The target was YhcF, a DNA-binding transcriptional regulator of the GntR family from Actinomycetes.

Target sequence: MAQPVANTDPPSVRILTEIRRRIATGELRAGDRVPSTRQITQQWGVAMATATKVLTALREEGLVRVVPGVGTVVDAAAGPSHRRTPPPSRWRGFRT

Starting minibinder sequence: SPARLRRENNAFMEELLDDFEEDVDAFLRAGGSAAARARARGGNLFYSREDLLRDARYLQDLARSMGVYADYSERLERIIRRIRA

All structures and binding effects described here were predicted by computation, and none was measured in a laboratory.

The first step combined N9W, F12Q and R41Y, and predicted binding was far weaker. In the starting binder's first helix, Asn9 had hydrogen-bonded to target Arg59, while Phe12 lay against target Leu55, Thr56, Arg59 and Val66. Binder Arg41, in a loop, had no lasting contact. The variant could not be placed reliably on the target. Exchanging a well-packed ring for a polar amide was a plausible cause, although the changes could not be separated. The starting design remained the parent.

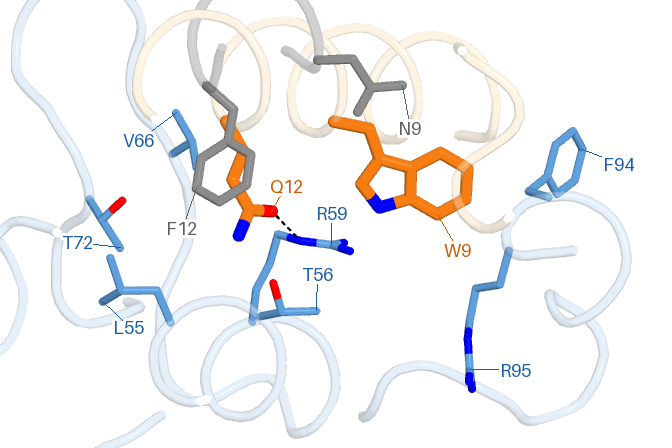
F12Q and N9W near target Leu55, Thr56, Arg59 and Val66, with old side chains in gray, new ones in orange and target residues in blue. Each close-up shows one of several predicted models, with close polar atoms joined by dashes; the text follows the consensus of the predictions, so the two can differ.

F12W and E15K, both in the first helix, came next and ranked far worse. Trp12 kept the phenylalanine's partners, reached target Thr72 and hydrogen-bonded to target Thr56. Glu15 had rested on target Gly71, whereas Lys15 only grazed Thr72. The binder shifted, parting its Ala11 from target Pro68 and its Tyr47 from target Ala47. The larger ring or the reversed charge may have disturbed the overall fit by more than the new contacts repaid.

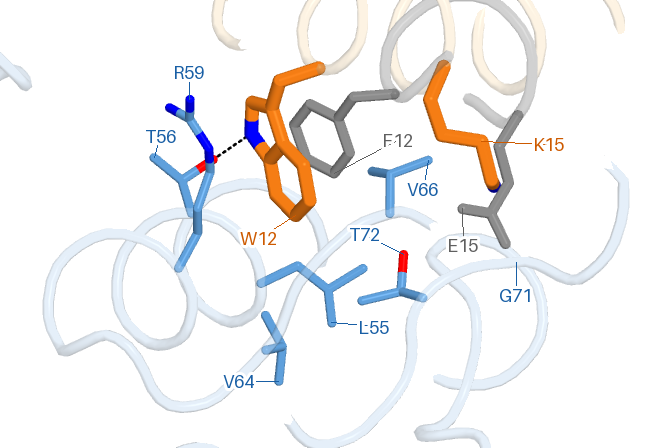
F12W and E15K with target Leu55, Thr56, Arg59, Val66, Gly71 and Thr72.

Pairing N9W with E15L was expected to reduce affinity sharply. These changes removed the amide that bonded to target Arg59 and the acid beside target Gly71, and no dependable binding arrangement emerged. Phe12 was still present, so its ring was evidently unable to hold the site with both polar neighbors made hydrophobic.

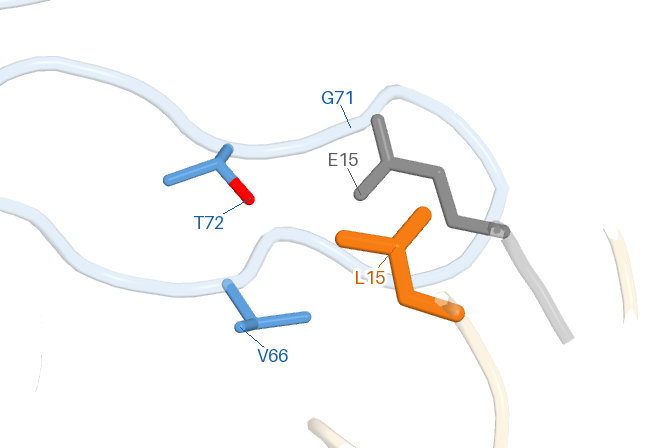
E15L beside target Val66, Gly71 and Thr72.

With L16I and F20I, farther along the first helix, the design ranked better. Leu16 had touched target Thr52, and Ile16 reached both Thr52 and Met48. Ile20 stayed against target Met48, as the phenylalanine had, and binder Phe12 gained contact with Thr52. Reshaping these side chains while keeping them nonpolar may have let the two helices nest more closely. This design became the parent.

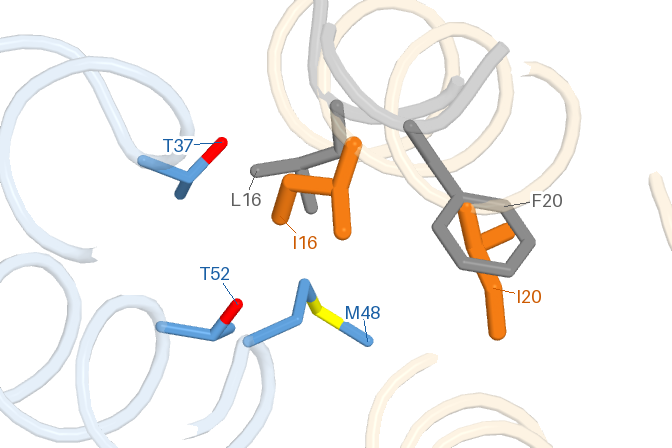
L16I and F20I with target Thr37, Met48 and Thr52.

The fifth step introduced I20F, D23E and A38R, and predicted binding was stronger. The restored Phe20 still lay on target Met48. In the same helix, Asp23 had formed a salt bridge with target Arg38, whereas Glu23 only brushed target Thr41 and Met48. The binder's own loop position 38 had no steady partner before or after. As the binder moved, its Glu8 lost packing against target Val66, and its Phe12 and Ile16 against target Thr52. These contacts did not explain the gain, but all three changes were carried forward.

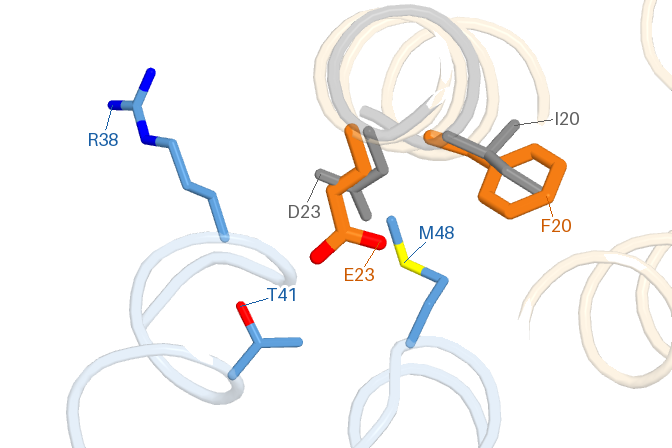
D23E and I20F near target Arg38, Thr41 and Met48.

D19T, F20M and Y58D together left the ranking about the same. Asp19, in the first helix, had hydrogen-bonded to target Thr37 and the backbone of Arg38; Thr19 instead packed against both and against Met48, which binder Met20 also touched. In the second helix, Tyr58 had covered target Ala49, Thr52 and Lys53, but Asp58 met target Gly93 and Phe94 in a shifted complex. New hydrogen bonds from binder Glu15 to Thr37 may have offset some of the losses. The parent was kept.

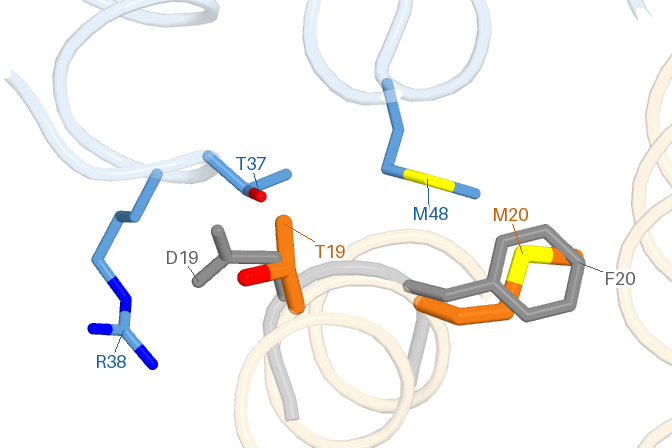
D19T and F20M with target Thr37, Arg38 and Met48, the old binder superimposed on the new pose.

When E8W was combined with Y58I, predicted binding became much weaker. Glu8, early in the first helix, had only skimmed target Arg59 and Val66, while Tyr58 had spread across the target helix bearing Ala49, Thr52 and Lys53. The variant found no convincing position on the target, leaving it unclear whether the added bulk or the missing ring mattered more.

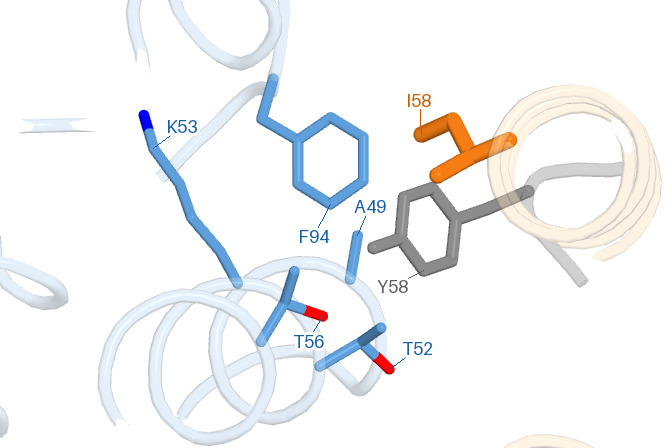
Y58I near target Ala49, Thr52 and Lys53.

A variant carrying F12D and F20K ranked far below the parent. Phe12 had been seated on target Leu55, Arg59 and Val66, and Phe20 on target Met48; with both replaced, no trustworthy complex was predicted. Charged groups are costly to strip of water, which probably made them poor substitutes against these largely nonpolar surfaces.

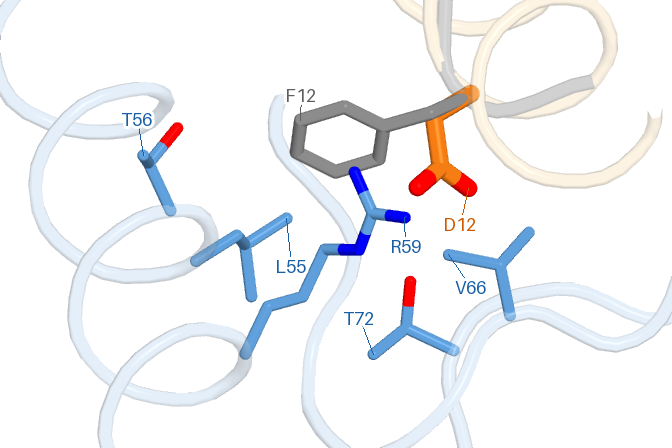
F12D with target Leu55, Arg59 and Val66, the variant superimposed on the earlier design's pose.

The ninth step, L45R with D55E, was expected to reduce affinity greatly. Leu45, in the binder's loop, had lain against target Gly45 and Val46, and the arginine touched target Ala47 instead. In the second helix, Glu55 preserved the aspartate's contact with target Met48 and added a hydrogen bond to its backbone. That bond may have been outweighed by the altered loop packing or by the difficulty of housing a longer acid.

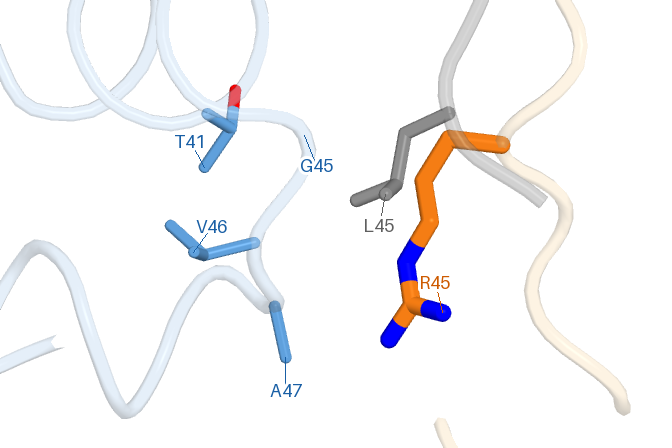
L45R beside target Gly45, Val46 and Ala47.

After E8K and L45I, predicted binding was essentially unchanged. Lys8, like the glutamate, barely reached target Arg59, and Ile45 gave up the leucine's hold on the target loop. Binder Ala11 left target Pro68, while binder Phe12, Ile16 and Glu22 gained packing on target Thr56, Thr52 and Arg38, respectively. The Leu45 contacts thus seemed dispensable, at least when others formed. The parent stayed in place.

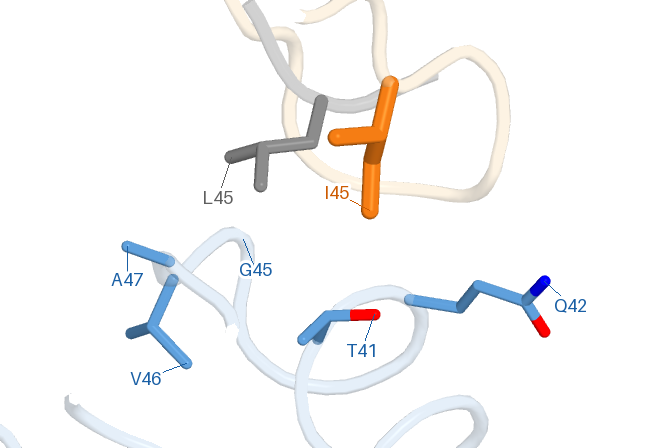
L45I near target Gly45, Val46 and Ala47.

E15I, D19Q and Y58E were tried together and ranked much worse. Ile15 could only pack against target Gly71, whose backbone Glu15 had hydrogen-bonded. Gln19 bonded to target Thr37 but lacked the aspartate's contacts with target Arg38. Glu58 kept target Ala49 and formed a salt bridge with Lys53, yet no longer covered Thr52. The new ion pair was apparently insufficient to replace the lost packing and hydrogen bonds.

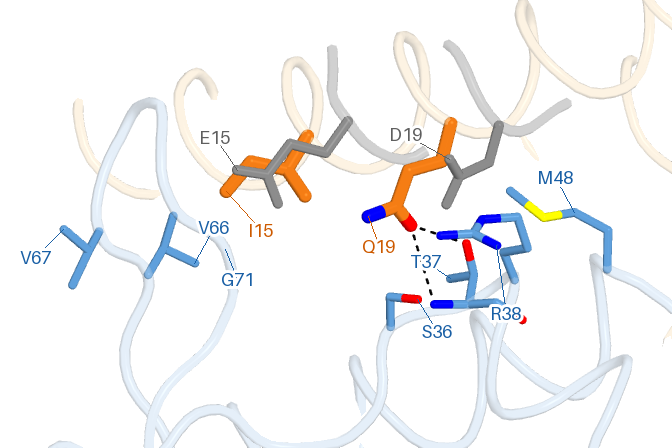
D19Q and E15I with target Thr37, Arg38 and Gly71.

The twelfth step joined F12Q to L45E, giving far weaker predicted binding. Gln12 hydrogen-bonded to target Arg59 and touched Val66, but lost the ring's contact with Leu55. Glu45 had no steady partner in place of target Gly45 and Val46. Since losing those loop contacts had been tolerated with isoleucine, suspicion fell mainly on the removal of Phe12, though the loop's new charge could have contributed.

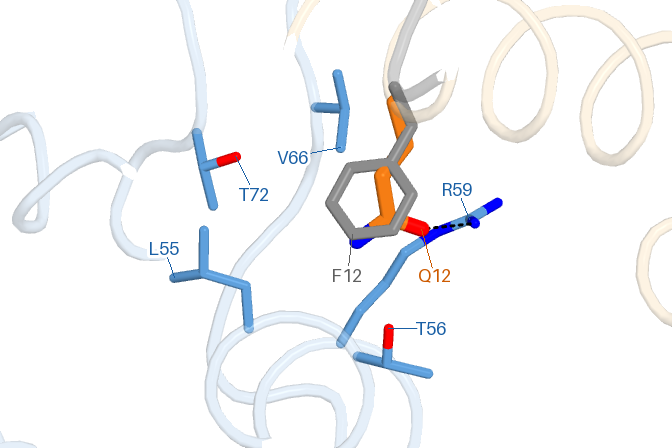
F12Q among target Leu55, Thr56, Arg59 and Val66.

F20W with M66F was expected to reduce affinity by a wide margin. Trp20 lay on target Met48 just as Phe20 had, and position 66, in the second helix, only grazed target Arg59 with either side chain. The contacts offered no explanation, beyond showing that larger side chains had found no new partners.

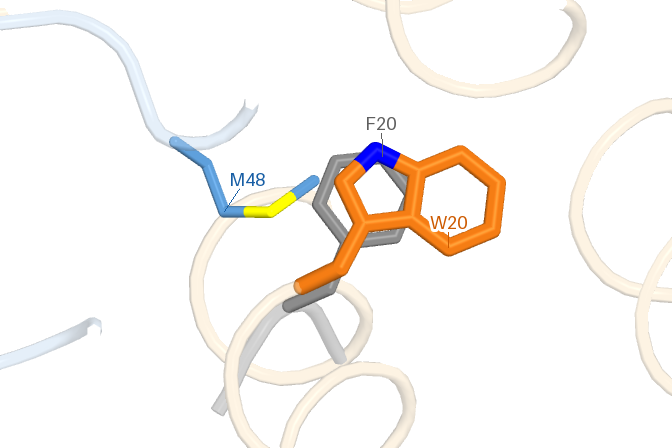
F20W beside target Met48.

The combination of A11G, F20M and E23Y ranked worse. Gly11 lost the alanine's contact with target Pro68, while Met20 remained on target Met48. Tyr23 engaged more closely than the glutamate had, hydrogen-bonding to target Thr41 and packing against Met48, but binder Leu45 came away from the target loop. The lost packing, perhaps together with glycine's tendency to loosen a helix, may have outweighed the tyrosine's contacts.

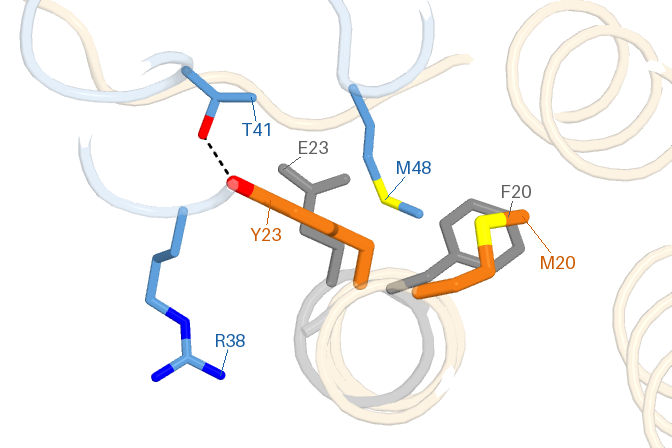
E23Y and F20M near target Arg38, Thr41 and Met48.

In the second helix, D55W and Y58L made predicted binding much weaker. Asp55 had touched target Met48, and Trp55 spread over Ala47, Met48 and Ala49. Leu58, however, kept only a glancing contact with Ala49 and did not reach target Thr52 or Lys53. Extra surface at the start of this target helix seemed a poor exchange for the tyrosine's coverage farther along it.

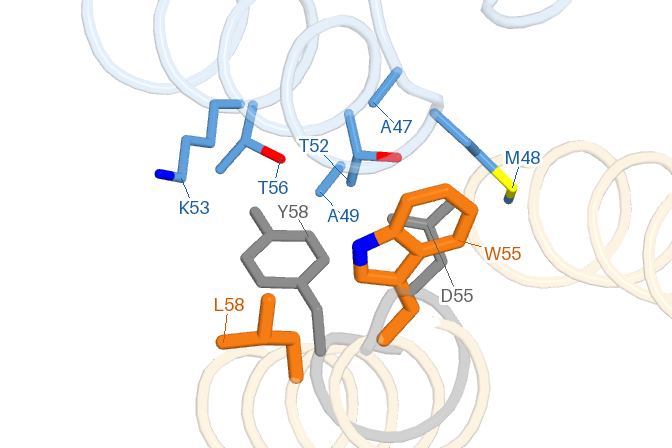
D55W and Y58L with target Ala47, Met48, Ala49, Thr52 and Lys53.

The sixteenth step made the changes E8T and D55F, and it ranked far worse. Thr8 settled against target Val66, which Glu8 had only brushed, and Phe55 extended beyond target Met48 to Ala49 and Thr52. Binder Tyr58, though unchanged, lost its own contact with Ala49. This suggested that a ring at position 55 competed with the tyrosine for space that a small aspartate left free.

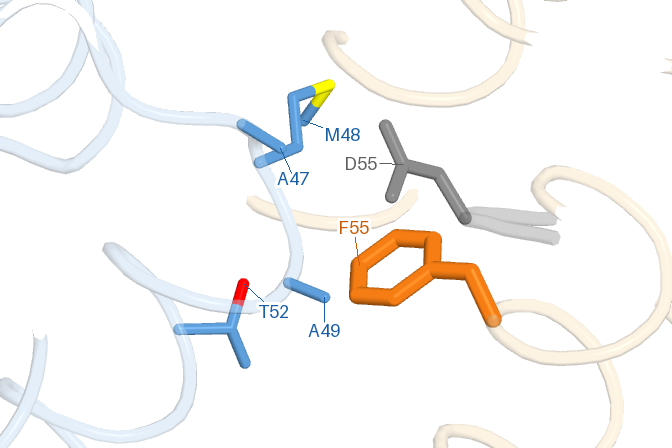
D55F near target Ala47, Met48, Ala49 and Thr52.

Introducing A26E and R41A was expected to enhance affinity. Ala26, in the first helix, had had no regular partner, whereas Glu26 formed a salt bridge with target Arg38. Binder Glu23 also paired with that arginine, Glu22 packed against it, and Asp19 gained a hydrogen bond to the backbone of target Thr37. Binder loop position 41 made no steady contact in either form. Acids on successive helical turns plausibly suited the target's positive charge, although removing a binder arginine may also have helped. This design became the parent.

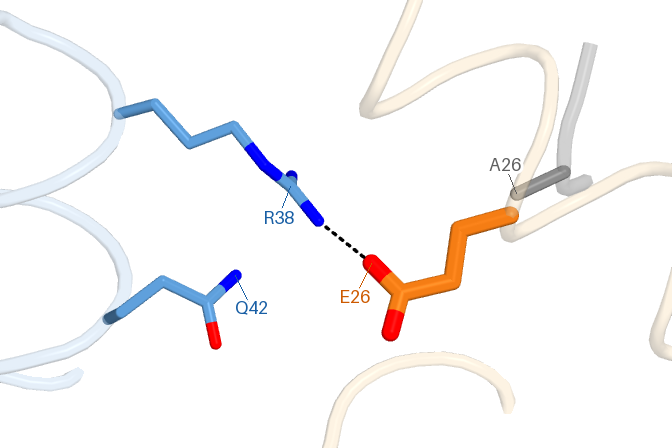
A26E with target Arg38 and Gln42.

E23N, L45H and Y58L followed, and the result ranked far below the new parent. The shorter, neutral Asn23 lost the salt bridge to target Arg38 and the hydrogen bond to target Thr41. His45 did not keep the leucine's loop contacts, and Leu58 touched target Ala49 and Lys53 but missed Thr52. Several parts of the interface thinned at once, so no single change could be blamed.

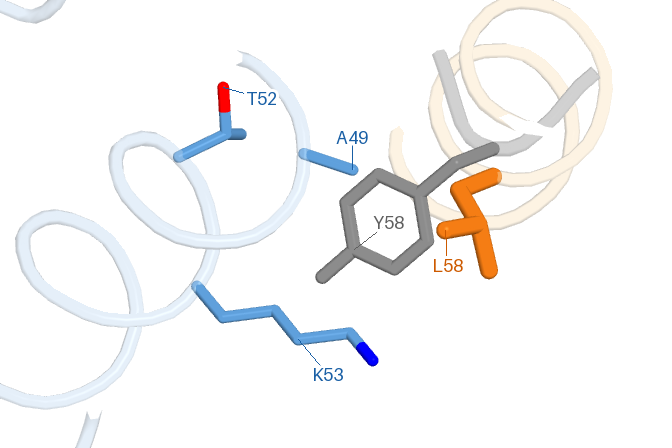
Y58L beside target Ala49, Thr52 and Lys53.

Applied to this parent, D55W and Y58L again gave far weaker predicted binding. Trp55 stayed on target Met48 but lacked the hydrogen bond that Asp55 now made to the backbone of target Ala49. Leu58 scarcely reached Ala49, leaving the tyrosine's other partners behind. Binder Glu23 also lost its bond to target Thr41, and binder Leu59 its packing on target Thr52. The same outcome in two parents suggested that the pair fitted this target helix poorly.

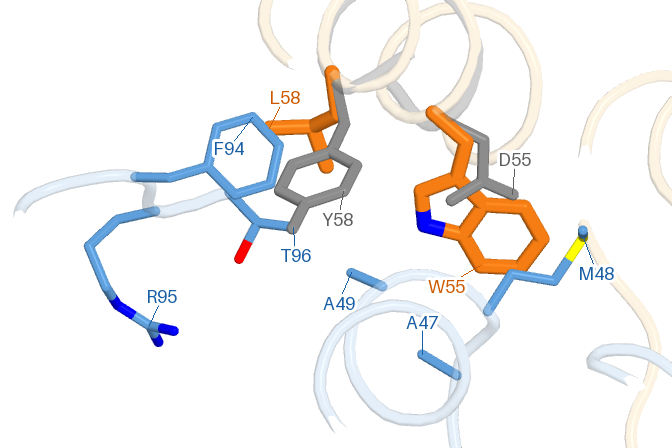
D55W and Y58L with target Ala47, Met48 and Ala49, the old binder superimposed on the new pose.

The best design was the one from the seventeenth step. It carried L16I, D23E, A26E, A38R and R41A, ranked far better than the starting design, and had a confidently predicted interface.

Final sequence: SPARLRRENNAFMEEILDDFEEEVDEFLRAGGSAAARRRAAGGNLFYSREDLLRDARYLQDLARSMGVYADYSERLERIIRRIRA

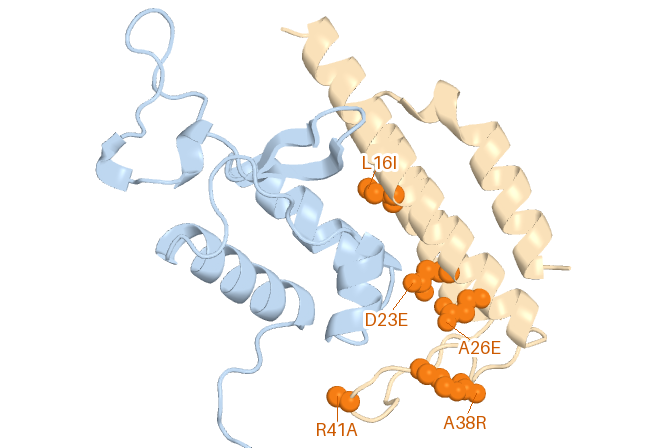
The whole final complex, with the target in pale blue, the binder in pale orange and the side chains that differ from the start as orange spheres.

Overall, the predictions favored a first helix that offered nonpolar packing followed by a run of acids. Binder Phe12 lay on target Leu55, Arg59 and Val66, flanked by Asn9 bonding to Arg59 and Ala11 touching target Pro68. Position 20 suited a moderately sized hydrophobic residue against target Met48, with phenylalanine, isoleucine and methionine each appearing in a design that matched or beat its parent. Binder Asp19, Glu22, Glu23 and Glu26 gathered around target Arg38, with hydrogen bonds extending to nearby Thr37 and Thr41. In the second helix, the favored pair was a small hydrogen-bond acceptor, Asp55, by the backbone of target Ala49, and a broad ring, Tyr58, across target Ala49, Thr52 and Lys53.

Because the changes came in groups, the warnings were inferences. The predictions disfavored designs that replaced Phe12, even with tryptophan, or that placed tryptophan at binder position 9 or 20, a charge at 20 or 45, or a larger residue at 55. Replacing Tyr58 was tolerated only once, in a shifted complex. Added bulk repeatedly made new contacts without stronger predicted binding, and the favored designs kept close-fitting nonpolar side chains while bringing negative charge toward the target's Arg38.